The target was a bacterial protein containing a polymerase beta nucleotidyltransferase domain.

Target sequence: MRYRQTVLEREDEFMVKQYAMKALKKLRELLVRNFPEYVDRVILYGSQIDGKSKDYSDYDILVILKKPYDWKLKNEIYDKTWEIDFEYDILTDIRLISDYELETVKGKQSFISDALERGIVL

The starting design was a 66-residue minibinder: SEERVAEVKEEIRITKAAIEYVKNLMKRIAADDSLSDEQKAIKFKGKNEILAELKAELAAYQAELA

Backbone model:
């Protein structure tokens, strides 16, 4: 009984994370396919990495772009990520940074360091 | 090795549970009257893609133990 309950609880956690990881890889594939001149890396970071998050939590995603971007491209990327959120029933929180911005004060933000040092490249 | 066999058996168990999780999501989607037929089709497409990947992974793990 106790072992069975513990196994079921761990299975629920692993099932959701296994599913979510596959959905996030679909997000990466979609972004690379639709924006091949811009997308460099797609990185999962934050609390979801260490397994402490609950099932219904935002997945923190950093998208690193090869080129500068304007608000129009930003909106196009967000529209595509919304398609994945809807299709795969996940909730993502997308942040963008260009390669050249990584060398500025924007690249010194703590979430950038967390993503680059501890994140999972999708 | 005994450690690898135990790891593969655990992966089989977890992958089977994930397959059932996806099937149950699809049942809930089918019963969701707030979704249009087109919206359901979009969600089914995503679930079927993931389901196919999980089934392929399960078959590979089972073959490793054979």
């Amino acid at each position: 009984m106790r072992y069975r309950q513990t196994v079921l609880e761990r299975e629920d956690e692993f099932m959701v994370k296994q599913y979510a990881m596959k959905a996030l890889k679909k997000l990466r594939e979609l972004l690379v396919r639709n924006f091949p001149e811009y997308v460099d890396r797609v990185i999962l970071y934050g609390s979801q990495i260490d397994g402490k998050s609950k099932d219904y939590s935002d997945y923190d995603i950093l998208v690193i772009l090869k080129k500068p971007y304007d608000w129009k491209l930003k909106n196009e990327i967000y529209d595509k990520t919304w398609e994945i959120d809807f299709e795969y029933d996940i909730l993502t929180d997308i942040r963008l940074i260009s390669d050249y911005e990584l060398e500025t004060v924007k690249g010194k933000q703590s979430f950038i360091s967390d993503a680059l040092e501890r994140g999972i490249v999708l | 090795s005994e450690e690898r066999v135990a790891e593969v058996k655990e992966e089989i168990r977890i992958t089977k549970a994930a397959i059932e999780y996806v099937k149950n999501l699809m049942k809930r989607i089918a019963a969701d009257d707030s979704l249009s037929d087109e919206q359901k089709a979009i969600k089914f497409k995503g679930k079927n893609e993931i389901l196919a990947e999980l089934k392929a992974e399960l078959a590979a793990y089972q073959a490793e133990l054979a």

The site comprised a helical stretch of the target from Glu11 to Lys26 and a second patch formed by Phe86, Glu87, Tyr88 and the loop residue Asp89. The binder's first helix lay against the helical stretch, and its second helix spanned both regions. All structures were computed, and every verdict on binding came from a prediction of the interface, with nothing measured.

In trial 1, Q39D left predicted binding about where it was. Gln39, in the binder's second helix, rested against target Phe86, and Asp39 did the same. The contact apparently tolerated a shorter, charged side chain. The starting sequence remained the working design.

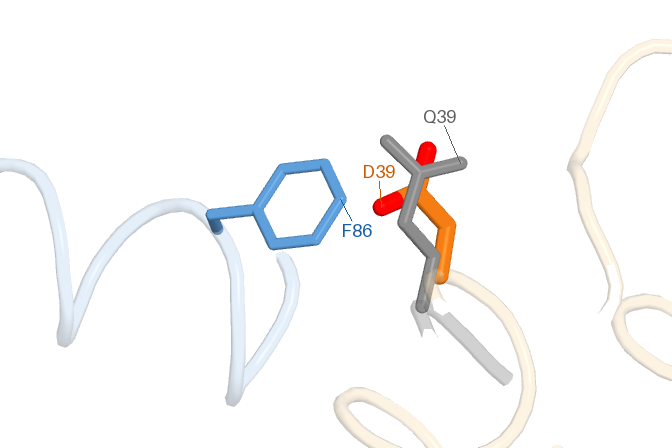
Q39D beside target Phe86, with the old side chain in gray, the new one in orange and target residues in blue. These views use one predicted model apiece and draw its polar contacts as dashes; only those that persist from model to model count as bonds in the text.

According to the structural model, K47Y greatly decreased binding in trial 2. Lys47, in the second helix, lay against target Tyr19 and Asp89, formed a salt bridge with Asp89 and hydrogen-bonded to the Glu87 backbone. Tyrosine kept the packing and hydrogen-bonded to Asp89, but lost both the salt bridge and the backbone bond, and binder Lys43 no longer packed against Asp89. A neutral ring was probably a poor substitute for a flexible cation at this acidic patch. Lys47 was retained.

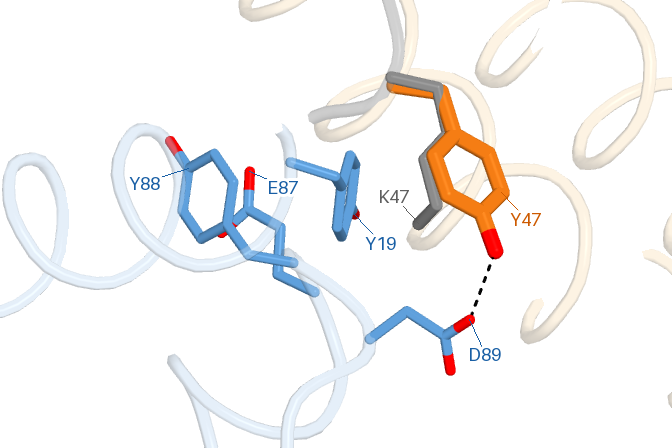
K47Y with target Tyr19, Glu87, Tyr88 and Asp89.

Trial 3, E57V, was judged strongly destabilizing for the modelled complex. Glu57, toward the end of the second helix, formed a salt bridge with target Lys22, whereas the short, uncharged valine only grazed that residue. Loss of the charge pair was the likely cause, and the replacement was dropped.

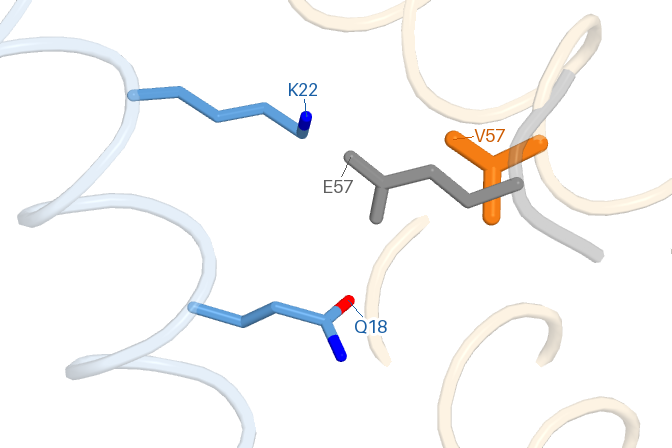
E57V near target Gln18 and Lys22.

With E49D, in trial 4, predicted binding went up. Glu49, in the second helix, hydrogen-bonded to target Tyr88 while sitting close to the like charge of Glu87. Aspartate, one methylene shorter, kept both the bond and the nearby like charge, so the contacts did not explain the gain. This variant became the working design.

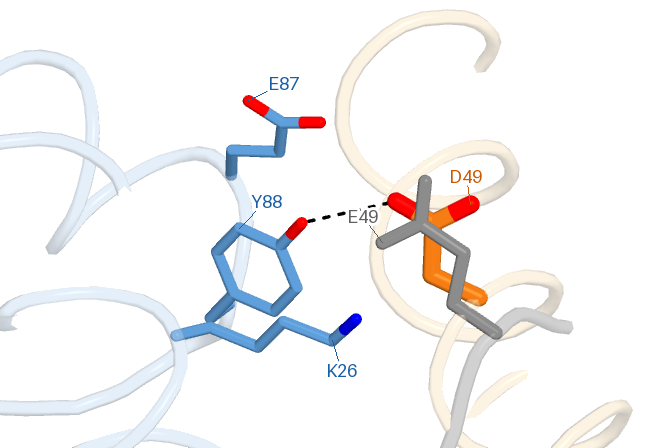
E49D with target Lys26, Glu87 and Tyr88.

In trial 5, the model indicated that Y21L sharply reduced binding. Tyr21, in the binder's first helix, covered target Met15, Val16 and Tyr19, while leucine reached only Met15. Binder Glu53 picked up packing against target Lys22, but this evidently did not compensate. The broad aromatic ring seemed necessary to span this hydrophobic surface, and Tyr21 stayed.

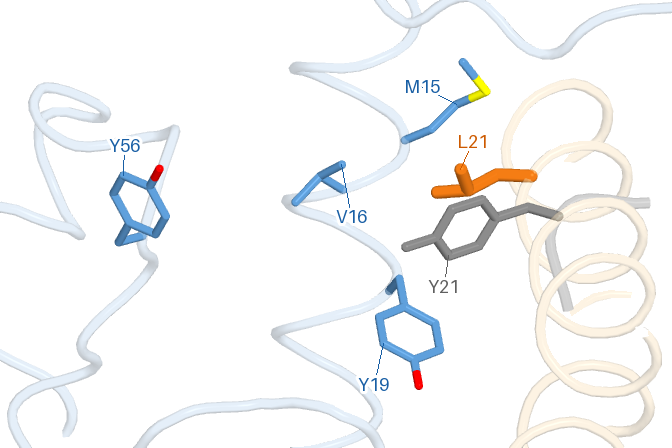
Y21L with target Met15, Val16, Tyr19 and Tyr56.

The computed verdict on E57L, in trial 6, was a large loss of binding. The salt bridge from binder Glu57 to target Lys22 disappeared, and leucine found no lasting contact of its own. The binder also shifted, and its Tyr21 lost contact with target Met15. Together with the valine result, this suggested that nonpolar bulk could not replace the charge pair. Glu57 was kept.

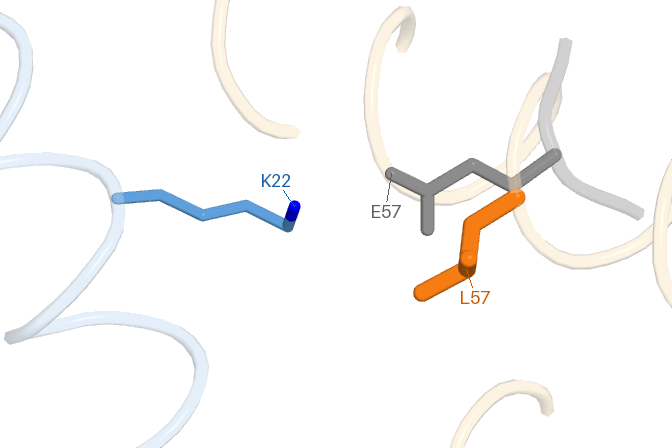
E57L near target Lys22.

In trial 7, K43I sent predicted binding steeply down. Lys43, in the second helix, packed against target Phe86 and Asp89, hydrogen-bonded to the Phe86 backbone and formed a salt bridge with Asp89. Isoleucine could make neither polar interaction, and the binder adopted a different pose, with Ile43 against target Trp71 and Asn75. The lysine probably helped fix the binder's placement, and it was retained.

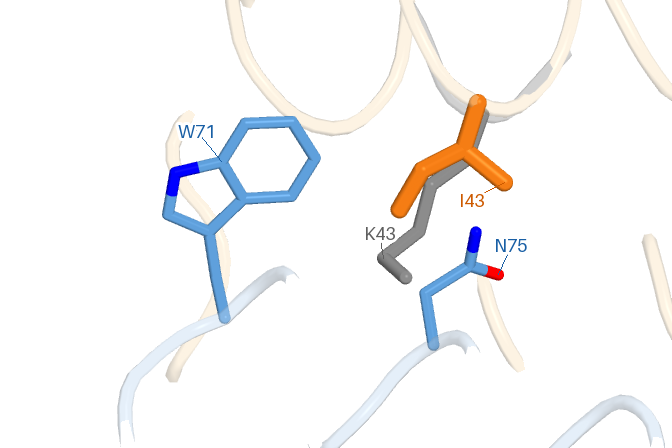
K43I with target Trp71 and Asn75, the old binder laid onto the new pose.

According to the model, L35S markedly weakened binding in trial 8. Leu35, in the loop between the binder's helices, made only light contact with target Phe86 in the working design, and serine made no consistent contact. Binder Lys43 lost its hydrogen bond to the Phe86 backbone, although binder Glu53 gained packing on target Lys22. The leucine may have mattered by supporting the loop and the adjoining helix more than by its direct contact. The replacement was discarded.

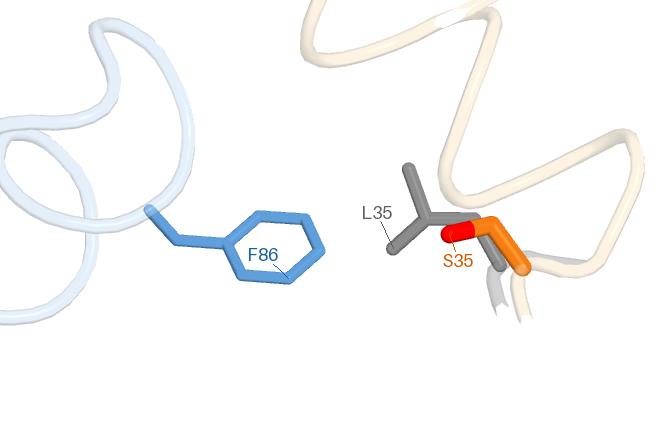
L35S near target Phe86.

Trial 9, I50M, was predicted to be highly unfavorable for binding. Ile50, in the second helix, sat among target Tyr19, Lys22, Ala23 and Tyr88, where the two parts of the site met. Methionine touched the same residues, so the contacts alone did not account for the loss. A branched, less flexible side chain may have fitted the space better. Ile50 remained in place.

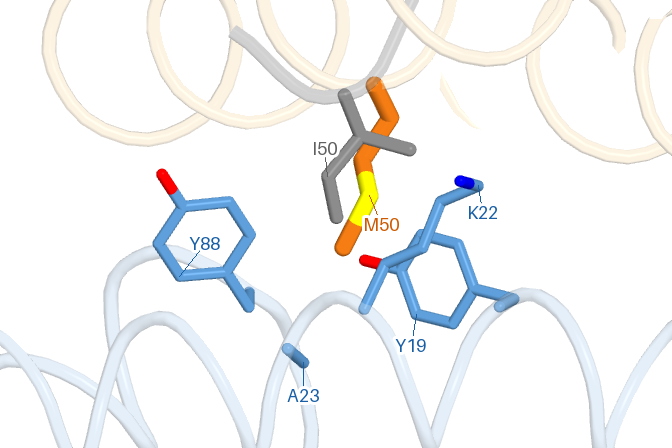
I50M among target Tyr19, Lys22, Ala23 and Tyr88.

For A17K, in trial 10, predicted binding rose. Ala17, in the first helix, touched only target Met15. Lysine preserved that contact and reached target Glu11 to form a salt bridge. The gain could have come from the added charge, from a longer side chain lying over Met15, or from both. A17K joined E49D in the working design.

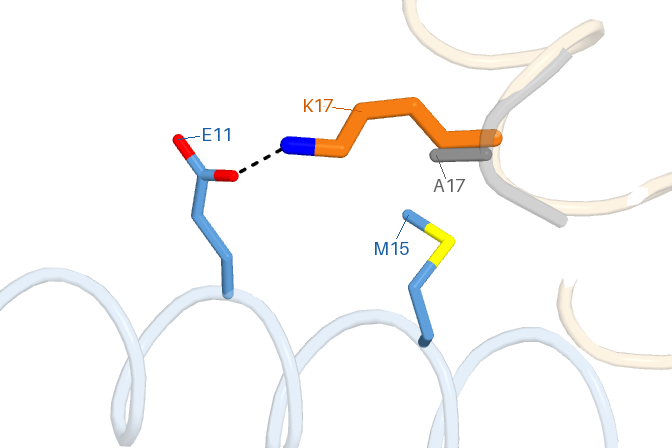
A17K with target Glu11 and Met15.

In trial 11, the model showed binding essentially unaffected by R13K. Arg13, in the first helix, formed a salt bridge with target Glu11, while Lys13 held no stable contact with the target. That bridge appeared dispensable, perhaps because binder Lys17 now also paired with Glu11. With nothing gained, Arg13 was kept.

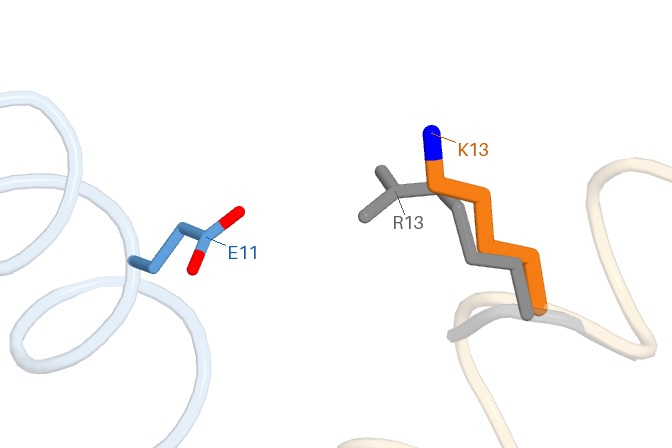
R13K near target Glu11.

Trial 12, K43L, proved strongly destabilizing in the computed complex. Leucine gave up the bond to the target's Phe86 backbone and the salt bridge to Asp89. As with isoleucine, the binder took a different pose, in which residue 43 met target Trp71 and Asn75. The same response to both aliphatic residues pointed to the lysine's amino group as an anchor. The working design was unchanged.

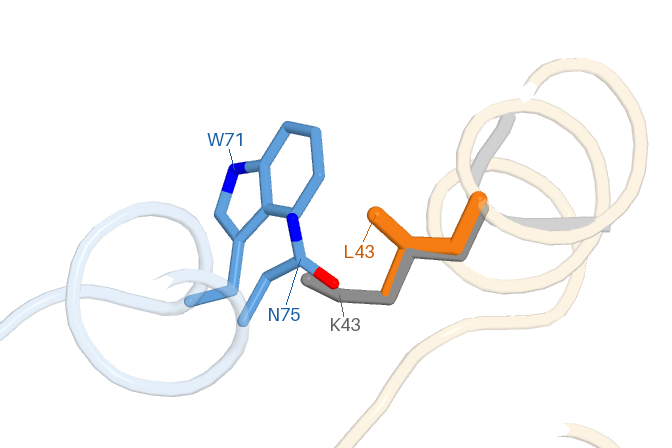
K43L with target Trp71 and Asn75, the old binder laid onto the new pose.

With I14Y, in trial 13, predicted binding fell a long way. In the working design, Ile14 of the first helix packed against target Phe14. Tyrosine kept this contact and added one with target Glu11, and binder Glu53 no longer sat near the like charge of target Glu29. Neither change explained the loss, though the large, polar-tipped ring may have fitted poorly here. The replacement was not adopted.

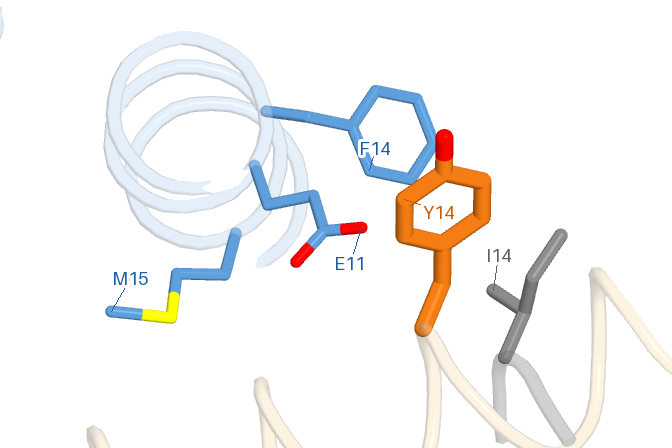
I14Y with target Glu11, Phe14 and Met15.

The structural model indicated that A18L increased binding in trial 14. Ala18, in the first helix, scarcely reached target Met15, whereas leucine packed against Met15, Gln18 and Tyr19. The gain came despite the loss of a salt bridge between binder Glu53 and target Lys22, which suggested that the leucine filled a largely nonpolar gap left by alanine. A18L was carried forward with E49D and A17K.

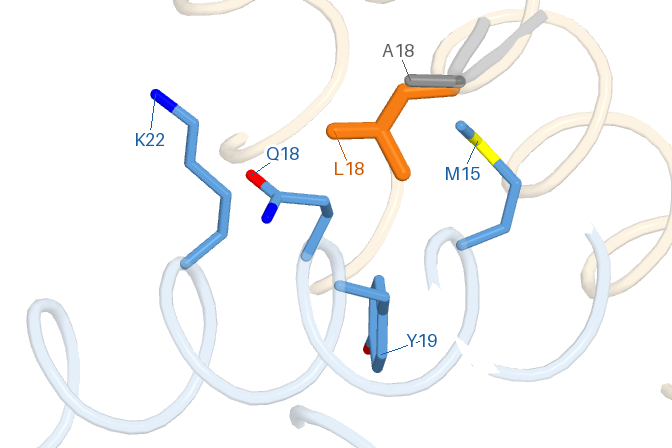
A18L with target Met15, Gln18, Tyr19 and Lys22.

The predicted effect of K43Y, in trial 15, was a severe loss of binding. Tyrosine still lay against target Phe86, but lost the bond to its backbone and all contact with Asp89. Elsewhere, binder Arg13 lost its salt bridge to Glu11, Gln39 its packing on Phe86, and Lys47 its packing on Asp89. An aromatic residue thus seemed no more able than the aliphatic ones to supply the polar anchoring of Lys43, which stayed.

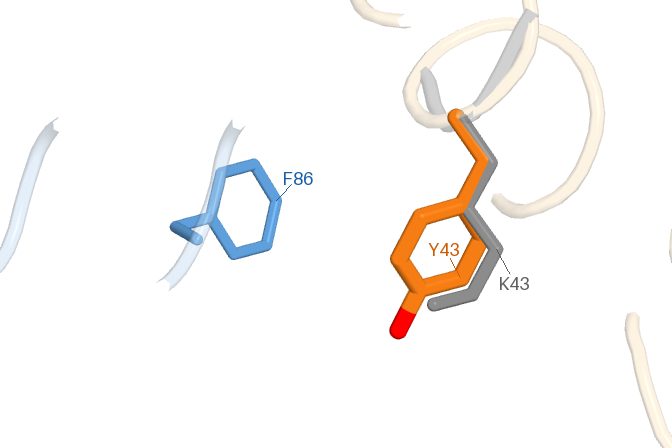
K43Y with target Phe86, the old binder laid onto the new pose.

In trial 16, D49R left predicted binding roughly level. Arginine kept the hydrogen bond to target Tyr88 and turned the like-charge encounter with Glu87 into a salt bridge, but binder Lys45 lost its own bridge to Glu87. One charge pair may simply have displaced another. Since aspartate and arginine fared alike, neither charge nor length readily explained the earlier advantage over glutamate. Asp49 was retained.

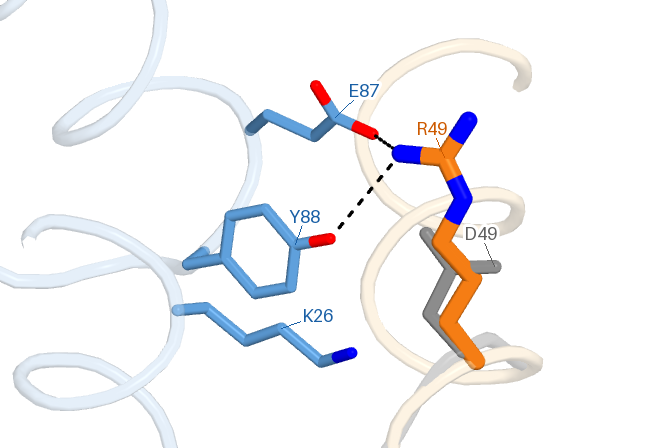
D49R with target Lys26, Glu87 and Tyr88.

According to the model, K17I had little effect on binding in trial 17. Binder Lys17 packed against target Glu11 and Met15 and formed a salt bridge with Glu11, while isoleucine kept only the Met15 contact. The bridge was therefore not essential, and the earlier gain over alanine may have owed more to better coverage of Met15. Lys17 stayed in the working design.

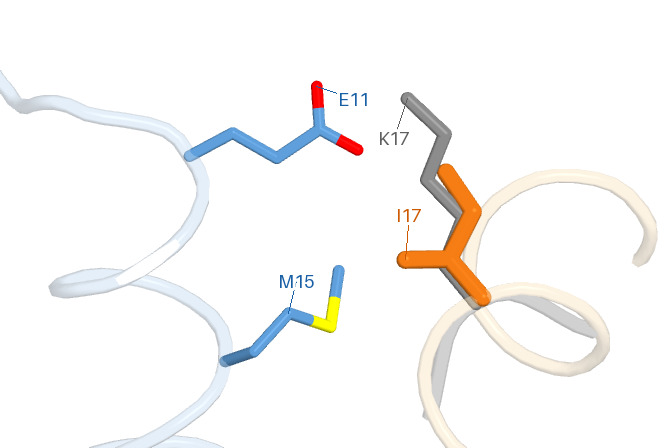
K17I with target Glu11 and Met15.

Trial 18, I14L, was about neutral for computed binding. Like isoleucine, leucine packed against target Phe14, and it also touched target Arg2 without evident benefit. Set beside the tyrosine result, this suggested that the position suited a medium-sized aliphatic side chain. Ile14 was kept.

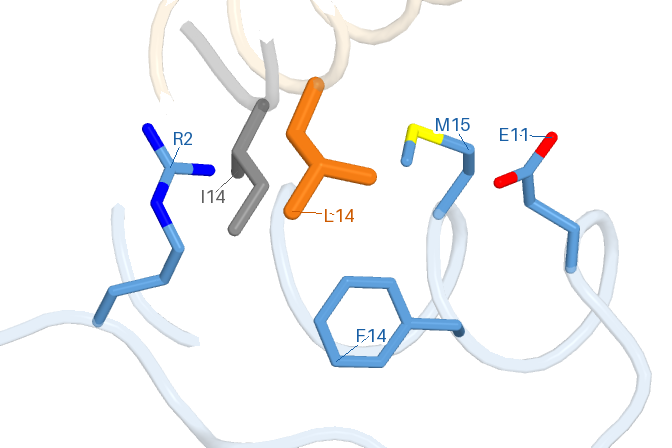
I14L with target Arg2, Glu11, Phe14 and Met15.

The best design overall was A17K+A18L+E49D. It was predicted to bind far better than the starting design, and its interface was modelled with confidence.

Final sequence: SEERVAEVKEEIRITKKLIEYVKNLMKRIAADDSLSDEQKAIKFKGKNDILAELKAELAAYQAELA

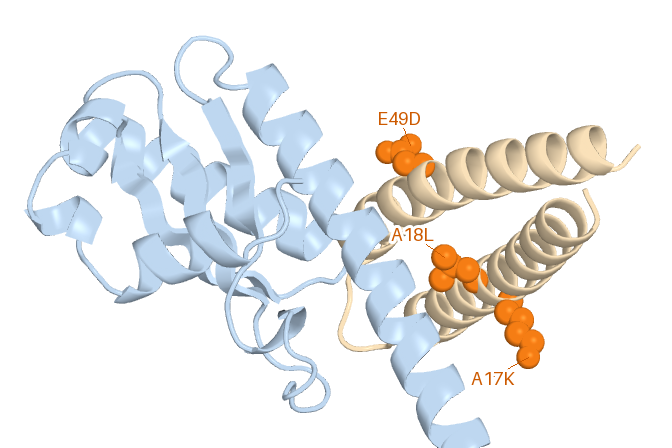
The whole final complex, with the target in pale blue, the binder in pale orange and the side chains that differ from the start as orange spheres.

Taken together, the predictions favored a binder with a well-filled nonpolar center and matched charges on either side. On the first helix, they favored Tyr21 across target Met15, Val16 and Tyr19, leucine at position 18, lysine or isoleucine over alanine at position 17, and isoleucine or leucine at position 14 against target Phe14. On the second helix, they favored Ile50 between target Tyr19 and Tyr88, Lys43 and Lys47 to engage target Asp89 and the nearby backbone, and Glu57 opposite target Lys22. Position 49, which hydrogen-bonded to target Tyr88, did better with aspartate than glutamate and accepted arginine equally well. Positions 13 and 39 tolerated the replacements tried.

The predictions disfavored uncharged residues at binder positions 43, 47 and 57, leucine in place of the ring at 21, tyrosine at 14, methionine at 50, and serine in place of the loop's Leu35. Extra contacts or salt bridges did not reliably improve predicted binding, and added bulk was favored only where alanine had left room, over target Met15.